# Tuning a minibinder against a DUF1801 domain-containing protein

The target was a DUF1801 domain-containing protein from an unclassified Modestobacter.

Target sequence: MSAPAPPDEIQQLLAGHPLAVARATLDLRDLLRTAYPELQERVRTGWHSTNHRHPQAGFVCGLFPRDTGVTLVFERGTQLPDPEGLLRGTGRTVRSLEFVAAPTPEAADAVAEFVHQAIALGRRSNLR

Starting minibinder: PNEPLNPEEAAEHAALRDEIFRRVVIEGAEGPTLSELDEESKWLFTKAGLERMREILAELEAQQ

Computed backbone of the complex, before any changes:
């Protein structure tokens, strides 16, 4: 299990955000830490985000708290299976999910599956 | 280059960060990948980092 980001850094990241945004961010963070304890978490103060990296797959996803919600970002999101069309974005590679409140159980399940696929994708790309 | 930002510079940094996020993450503009930006983020909240963010935005705007 990789060490989490320091608690004071997480608290500073979320300071100044509405409670709903902070709770949604913390719930998504807890999901990632629980389901994928191997991910290395770092707070990136310059980007105002958390960065979640896998030792073999590299960057997997990031949490970006915003004014009205938190955006979960997948760098290669266009390559992730998304049969229900949940991912958002118009670019060639990046896709994201946006949450304005704590994820529902169904959304949490979808997040866990996207992260699983992002790890698998990164491992395939880096092992070649 | 490691000098901390004054309040006006900090406000500019936050605005540039938000615009770069919108262009790269939301609109998918061609720019530094999230992996590349991760390597730079330790410097972004300094005067050197502010200048780098100005450069990134200028490169993104040149694509328009």
């Amino acid at each position: 299990m990789s060490a989490p980001a320091p608690p004071d850094e997480i608290q500073q990241l979320l300071a100044g955000h509405p409670l709903a945004v902070a709770r949604a961010t913390l719930d998504l963070r807890d999901l990632l830490r629980t389901a994928y304890p191997e991910l290395q978490e770092r707070v990136r103060t310059g980007w105002h985000s958390t960065n979640h990296r896998h030792p073999q797959a590299g960057f997997v996803c990031g949490l970006f708290p915003r004014d009205t919600g938190v955006t979960l970002v997948f760098e290669r999101g266009t390559q992730l299976p998304d049969p229900e069309g949940l991912l958002r974005g118009t670019g060639r590679t990046v896709r994201s999910l946006e949450f304005v409140a704590a994820p529902t159980p169904e959304a949490a399940d979808a997040v866990a599956e996207f992260v699983h696929q992002a790890i698998a994708l990164g491992r395939r790309s880096n092992l070649r | 280059p490691n000098e901390p930002l004054n309040p006006e510079e900090a406000a500019e940094h936050a605005a540039l960060r938000d615009e770069i996020f919108r262009r790269v993450v939301i609109e998918g503009a061609e720019g530094p990948t999230l992996s590349e930006l991760d390597e730079e983020s330790k410097w972004l909240f300094t005067k050197a980092g502010l200048e780098r963010m100005r450069e990134i935005l200028a490169e993104l705007e040149a694509q328009q």

Every structure and binding effect described here was computed, not measured.

## Step 1: F45P

Binder F45 sat in a loop, with no assignable contacts because the starting design could not be docked reliably. F45P was a predicted improvement and became the template, the best design so far. P45 only grazed target T45, so contacts explain little, though proline may have stiffened the loop.

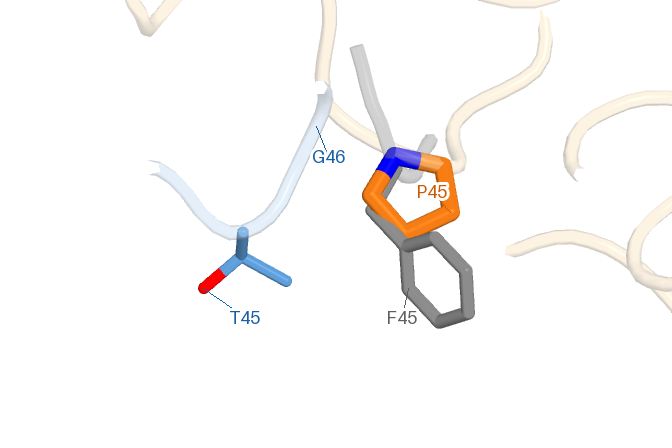
Binder F45P near target T45 and G46, with the old side chain gray, the new one orange and target residues blue. Here and below, any dashes link polar atoms that lie close in one sampled model; the text goes by what most predictions agree on, which may be fewer bonds.

## Step 2: H13L/A15R

In the binder's first helix, H13 rested against target G46, while A15 had no lasting contact. H13L/A15R gave a predicted loss of affinity. The variant had no reliable pose, and either substitution could have been responsible.

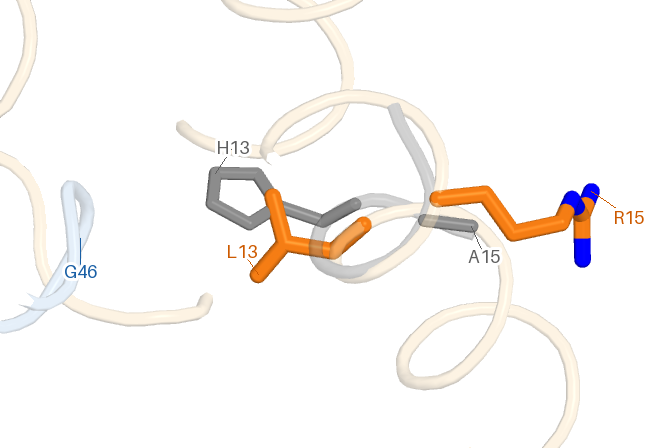
Binder H13L/A15R with target G46.

## Step 3: E27Q/W43F

Binder E27, in the first helix, made a backbone hydrogen bond with target T90, and loop residue W43 lay against target G46 and W47. E27Q/W43F was predicted to be unfavorable for binding. F43 kept both contacts, but Q27 merely brushed target T90 and G91. The missing hydrogen bond was a plausible, unproven cause.

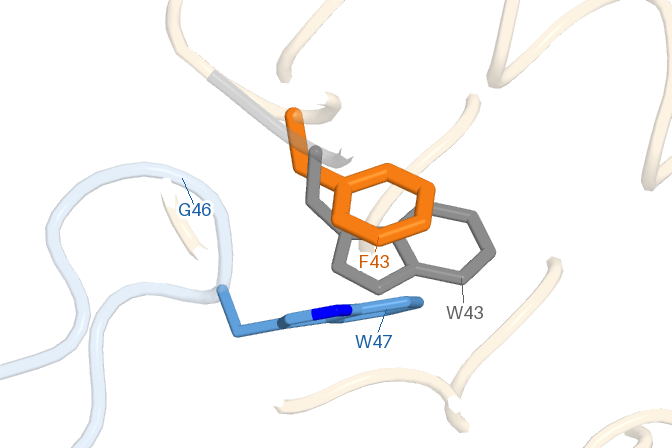
Binder W43F beside target G46 and W47.

## Step 4: L34K/W43L

Binder L34, in the second helix, touched target F59, V73 and E75, while W43 covered target G46 and W47. The L34K/W43L variant probably bound worse, according to the prediction. It no longer docked convincingly. Lysine may have suited this partly hydrophobic patch poorly, although W43L could have contributed.

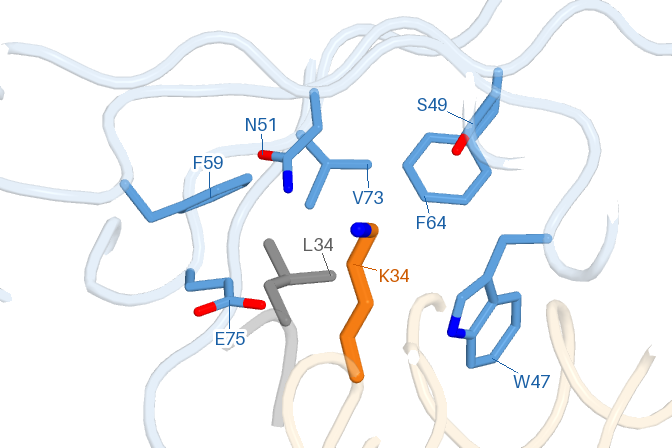
Binder L34K among target W47, S49, N51, F59, F64, V73 and E75.

## Step 5: E30G/D38N

Binder loop residue E30 skimmed target R92. D38, in the second helix, formed salt bridges with target R44 and R53 and a hydrogen bond with target N51. With E30G/D38N, predicted affinity fell. No dependable pose emerged. Asparagine lacks the charge those bridges need, and glycine may also have loosened the loop.

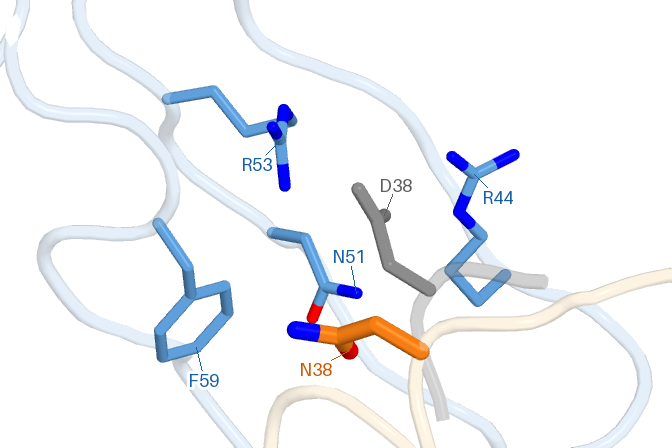
Binder D38N, with the variant laid onto the earlier design's pose, near target R44, N51, R53 and F59.

## Step 6: E30T/D38S

E30T/D38S replaced the same binder acids, one near target R92 and one bridging target R44 and R53, with small hydroxyl-bearing residues. This was a predicted regression from the template. Again the pose was uncertain. Both pairs removed negative charge facing arginines, a likely cause, but neither separated the two positions.

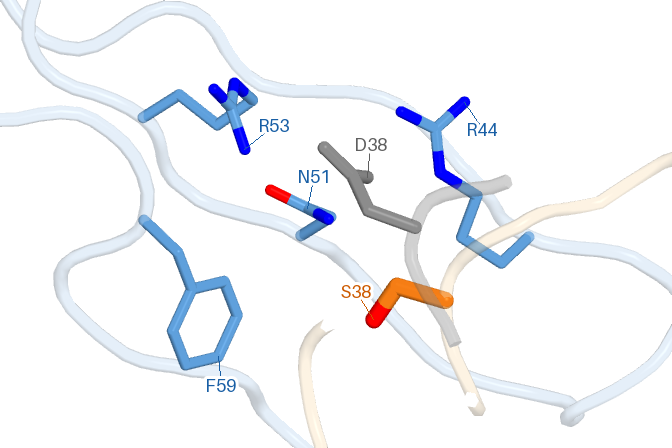
Binder D38S near target R44, N51, R53 and F59.

## Step 7: P1Q/W43I

Binder P1, at the chain's tip, had no regular target contact, and W43 leaned on target G46 and W47. P1Q/W43I brought a predicted affinity gain and became the template.

Q1 stayed clear of the target, and I43 kept both contacts. Elsewhere, binder F21 and L34 gained contacts with target W47, and binder I26 formed a backbone hydrogen bond with target T90. Binder H13, I20 and L34 lost touch with target G46, W47 and F59, respectively. The smaller isoleucine may have let the binder reseat, though its effect was not isolated.

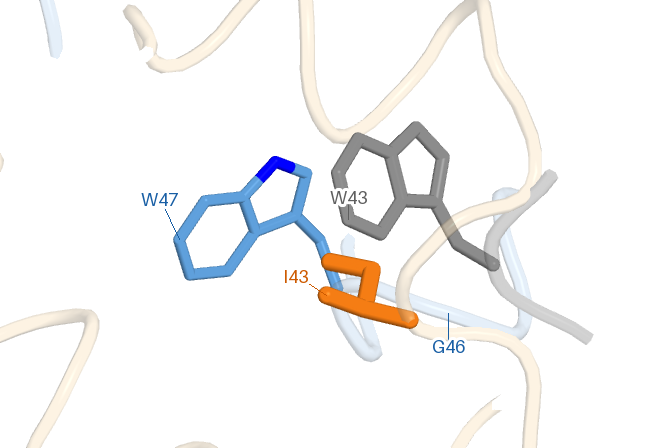
Binder W43I against target G46 and W47.

## Step 8: E27Q/I43H

Binder E27 still had its backbone hydrogen bond with target T90, and I43 met target G46 and W47. E27Q/I43H was computed to be unfavorable.

H43 retained its neighbors, but Q27 lost the bond, as in step 3, casting suspicion on the shared substitution. Binder F21 and L34 also left target W47, and binder R22 approached target R66, a potentially repulsive pairing.

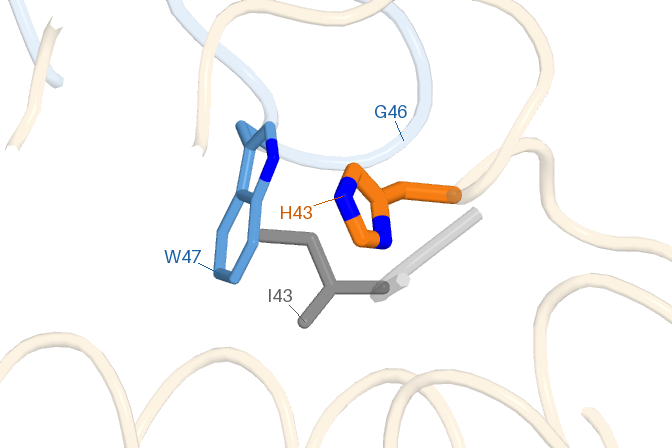
Binder I43H beside target G46 and W47.

## Step 9: G28E

Binder G28, in the loop after the first helix, made only glancing contact with target G91. The model suggested that the G28E variant bound far worse.

Yet E28 touched target G91, R92, T93 and V94, hydrogen bonding to the backbone of the last three and to the T93 side chain. Meanwhile, binder I26 lost its hydrogen bonds with target T90, and binder F21 left target W47. Glycine probably permitted a close fit or backbone shape that the new contacts could not replace.

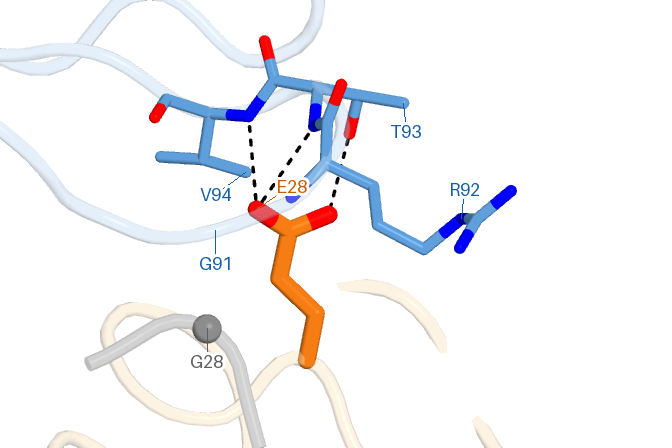
Binder G28E along target G91, R92, T93 and V94.

## Step 10: H13Y/S41D

Binder H13 now only brushed target G46, and loop residue S41 had no consistent partner. With H13Y/S41D, predicted affinity rose sharply, making this the template.

Y13 lay against target G46 and hydrogen bonded to its backbone. D41 formed a salt bridge and a backbone hydrogen bond with target R44. Binder T33 also engaged target E75, while binder D38 lost its bond to target N51. Tyrosine's reach and aspartate's charge both seemed well suited, so the credit could not be divided.

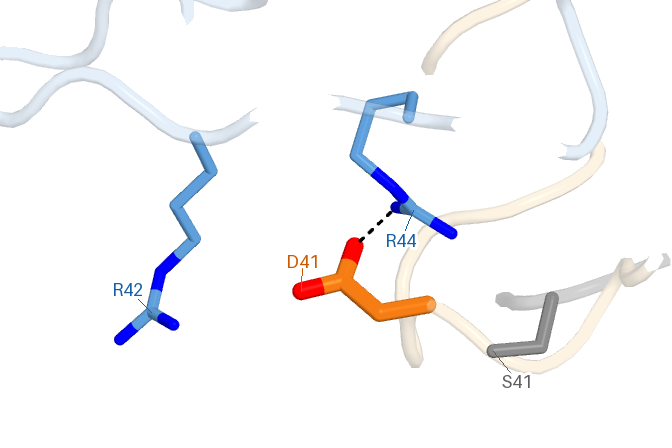
Binder S41D near target R42 and R44, with the old binder laid onto the new pose.

## Step 11: R22E/L44N

Binder R22, in the first helix, had no stable contact, and loop residue L44 grazed target T45 and G46. R22E/L44N was a predicted improvement and was carried forward as the template.

E22 formed a salt bridge with target R66, while N44 hydrogen bonded to target R44. Binder I43 added a backbone hydrogen bond to that same arginine. Either substitution may have helped by giving a target arginine a complementary partner.

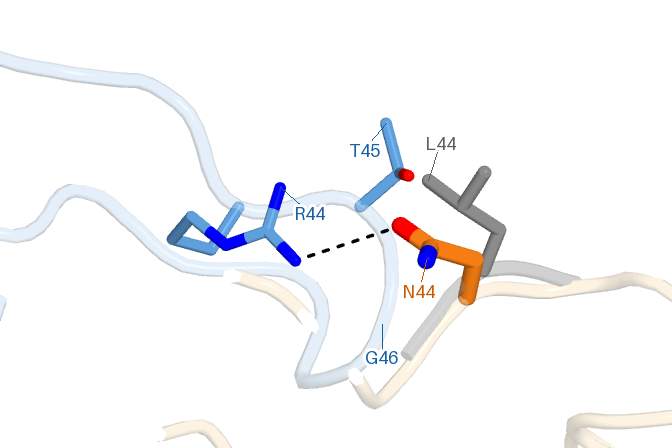
Binder L44N near target R44, T45 and G46.

## Step 12: Y13Q/V25T

In the binder's first helix, Y13 was hydrogen bonded to the backbone of target G46, and V25 touched target V73. Y13Q/V25T produced a large predicted loss of affinity.

Q13 made no lasting contact, while T25 stayed against target V73. Binder D38 and D41 lost salt bridges to target R44 and R42, respectively. Losing the tyrosine anchor may have unsettled the interface, but placing a hydroxyl against a valine could also have hurt.

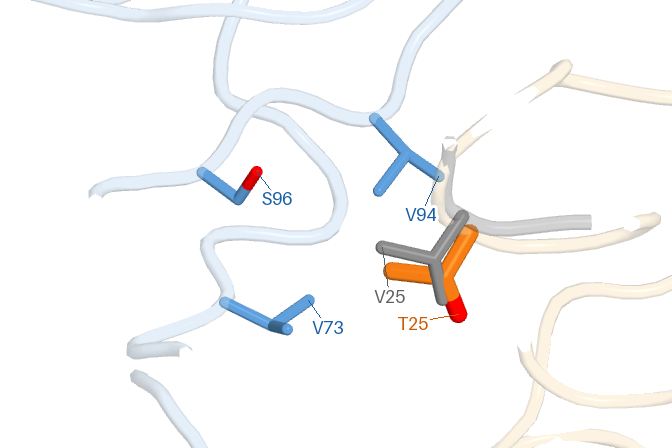
Binder V25T near target V73, V94 and S96.

## Step 13: F21E

Binder F21 reached from the first helix to target F64, R66, T71 and V73. F21E was predicted to be strongly unfavorable. The variant could not be placed with confidence. Despite the nearby arginine, this patch apparently needed a large hydrophobic group, and burying a carboxylate there was probably costly.

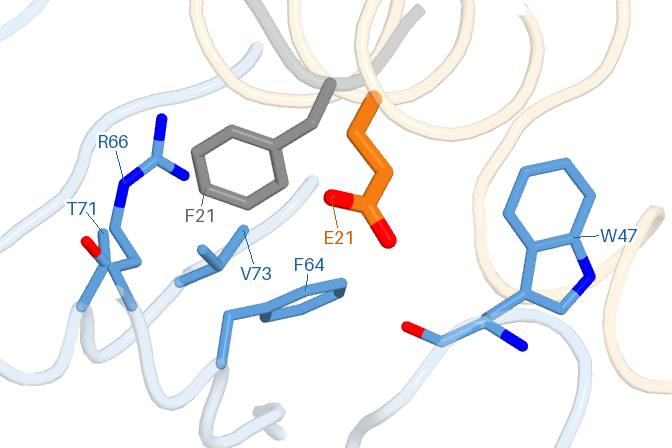
Binder F21E among target W47, F64, R66, T71 and V73.

## Step 14: L34R

Binder L34 nestled against target W47 and F64 and made backbone hydrogen bonds with target W47 and E75. The L34R variant was expected to bind much worse.

R34 still touched target W47 and F64 and reached F59, but both hydrogen bonds disappeared. Binder D41 also lost its salt bridges with target R42 and R44. Together with step 4, this suggested that long, positive side chains fit this aromatic site poorly.

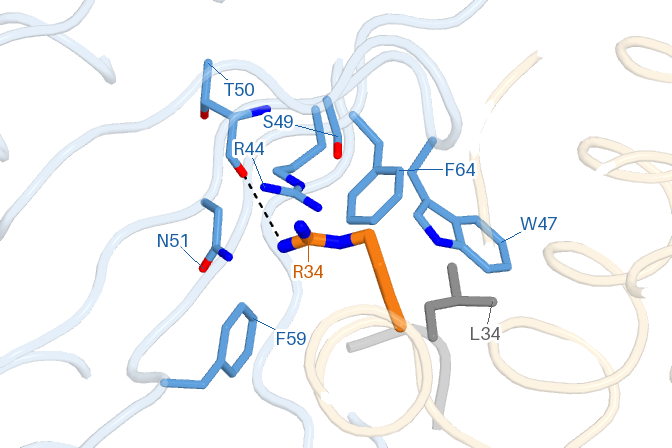
Binder L34R among target R44, W47, S49, T50, N51, F59 and F64.

## Step 15: I26G/K47R

Binder I26, in the first helix, lightly touched target G89, T90 and S96, while K47, in the third helix, had no persistent contact. With I26G/K47R, predicted affinity dropped.

Neither new residue engaged the target. Binder G28 and A29 gained backbone hydrogen bonds with target T90 and R92, but binder E27 and L34 lost theirs. Glycine may have loosened the helix end, though K47R could not be ruled out.

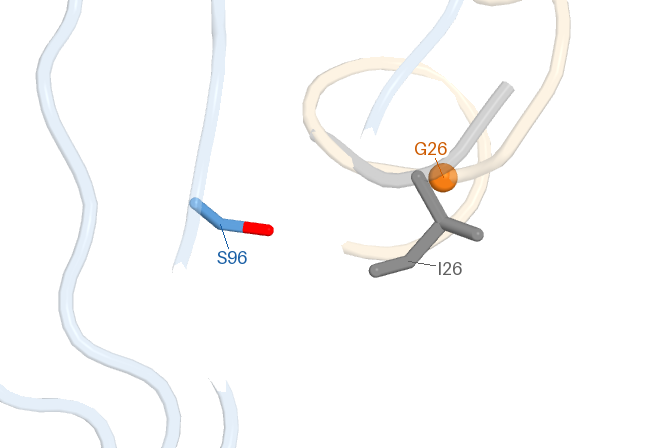
Binder I26G near target S96.

## Step 16: E30S

Binder E30 by now formed a salt bridge with target R92. E30S was a large predicted regression from the template.

S30 hardly reached the arginine. Farther away, binder L34 lost its hydrogen bond to target W47, and binder I43 and N44 lost theirs to target R44. This single substitution suggested that the acid helped seat the whole binder, consistent with steps 5 and 6.

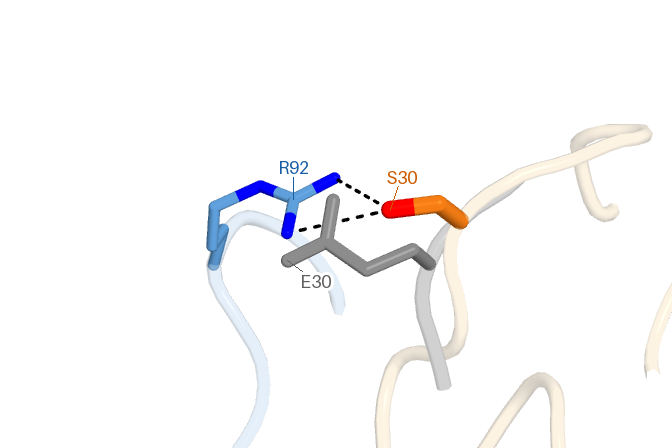
Binder E30S beside target R92.

## What the predictions favor

The best design came from step 11 and carried P1Q/H13Y/R22E/S41D/W43I/L44N/F45P. It had a confidently modelled interface and was predicted to bind far better than the starting design.

Final minibinder: QNEPLNPEEAAEYAALRDEIFERVVIEGAEGPTLSELDEEDKINPTKAGLERMREILAELEAQQ

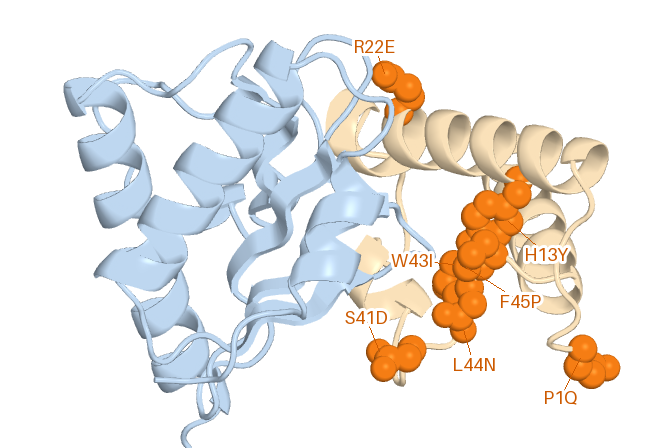
The final complex, with the target pale blue, the binder pale orange and side chains that differ from the start as orange spheres.

The predictions favored a hydrophobic center with acids around it. Binder F21 and V25 covered the strand surface at target F64 and V73, while binder R17, I20, L34, L37, I43 and M53 surrounded target W47. Single substitutions gave the clearest support for an aromatic ring at binder position 21 and a nonpolar side chain at 34.

Around that center, target arginines paired with binder acids: E22 with R66, E30 with R92, D38 with R44, and D41 with R42 and R44. Only E30 was tested alone. Binder Y13 bonded to the backbone of target G46, binder T33 and S35 to target E75, and binder N44 to target R44. Proline was preferred to phenylalanine at binder position 45.

The models argued against charge at binder positions 21 and 34, removing the acid at 30, and replacing G28 with a bulky residue such as glutamate. Keeping binder Y13, I26, E27 and D38 also looked prudent, though that evidence came from paired substitutions. New contacts were most promising when they left the existing anchors in place.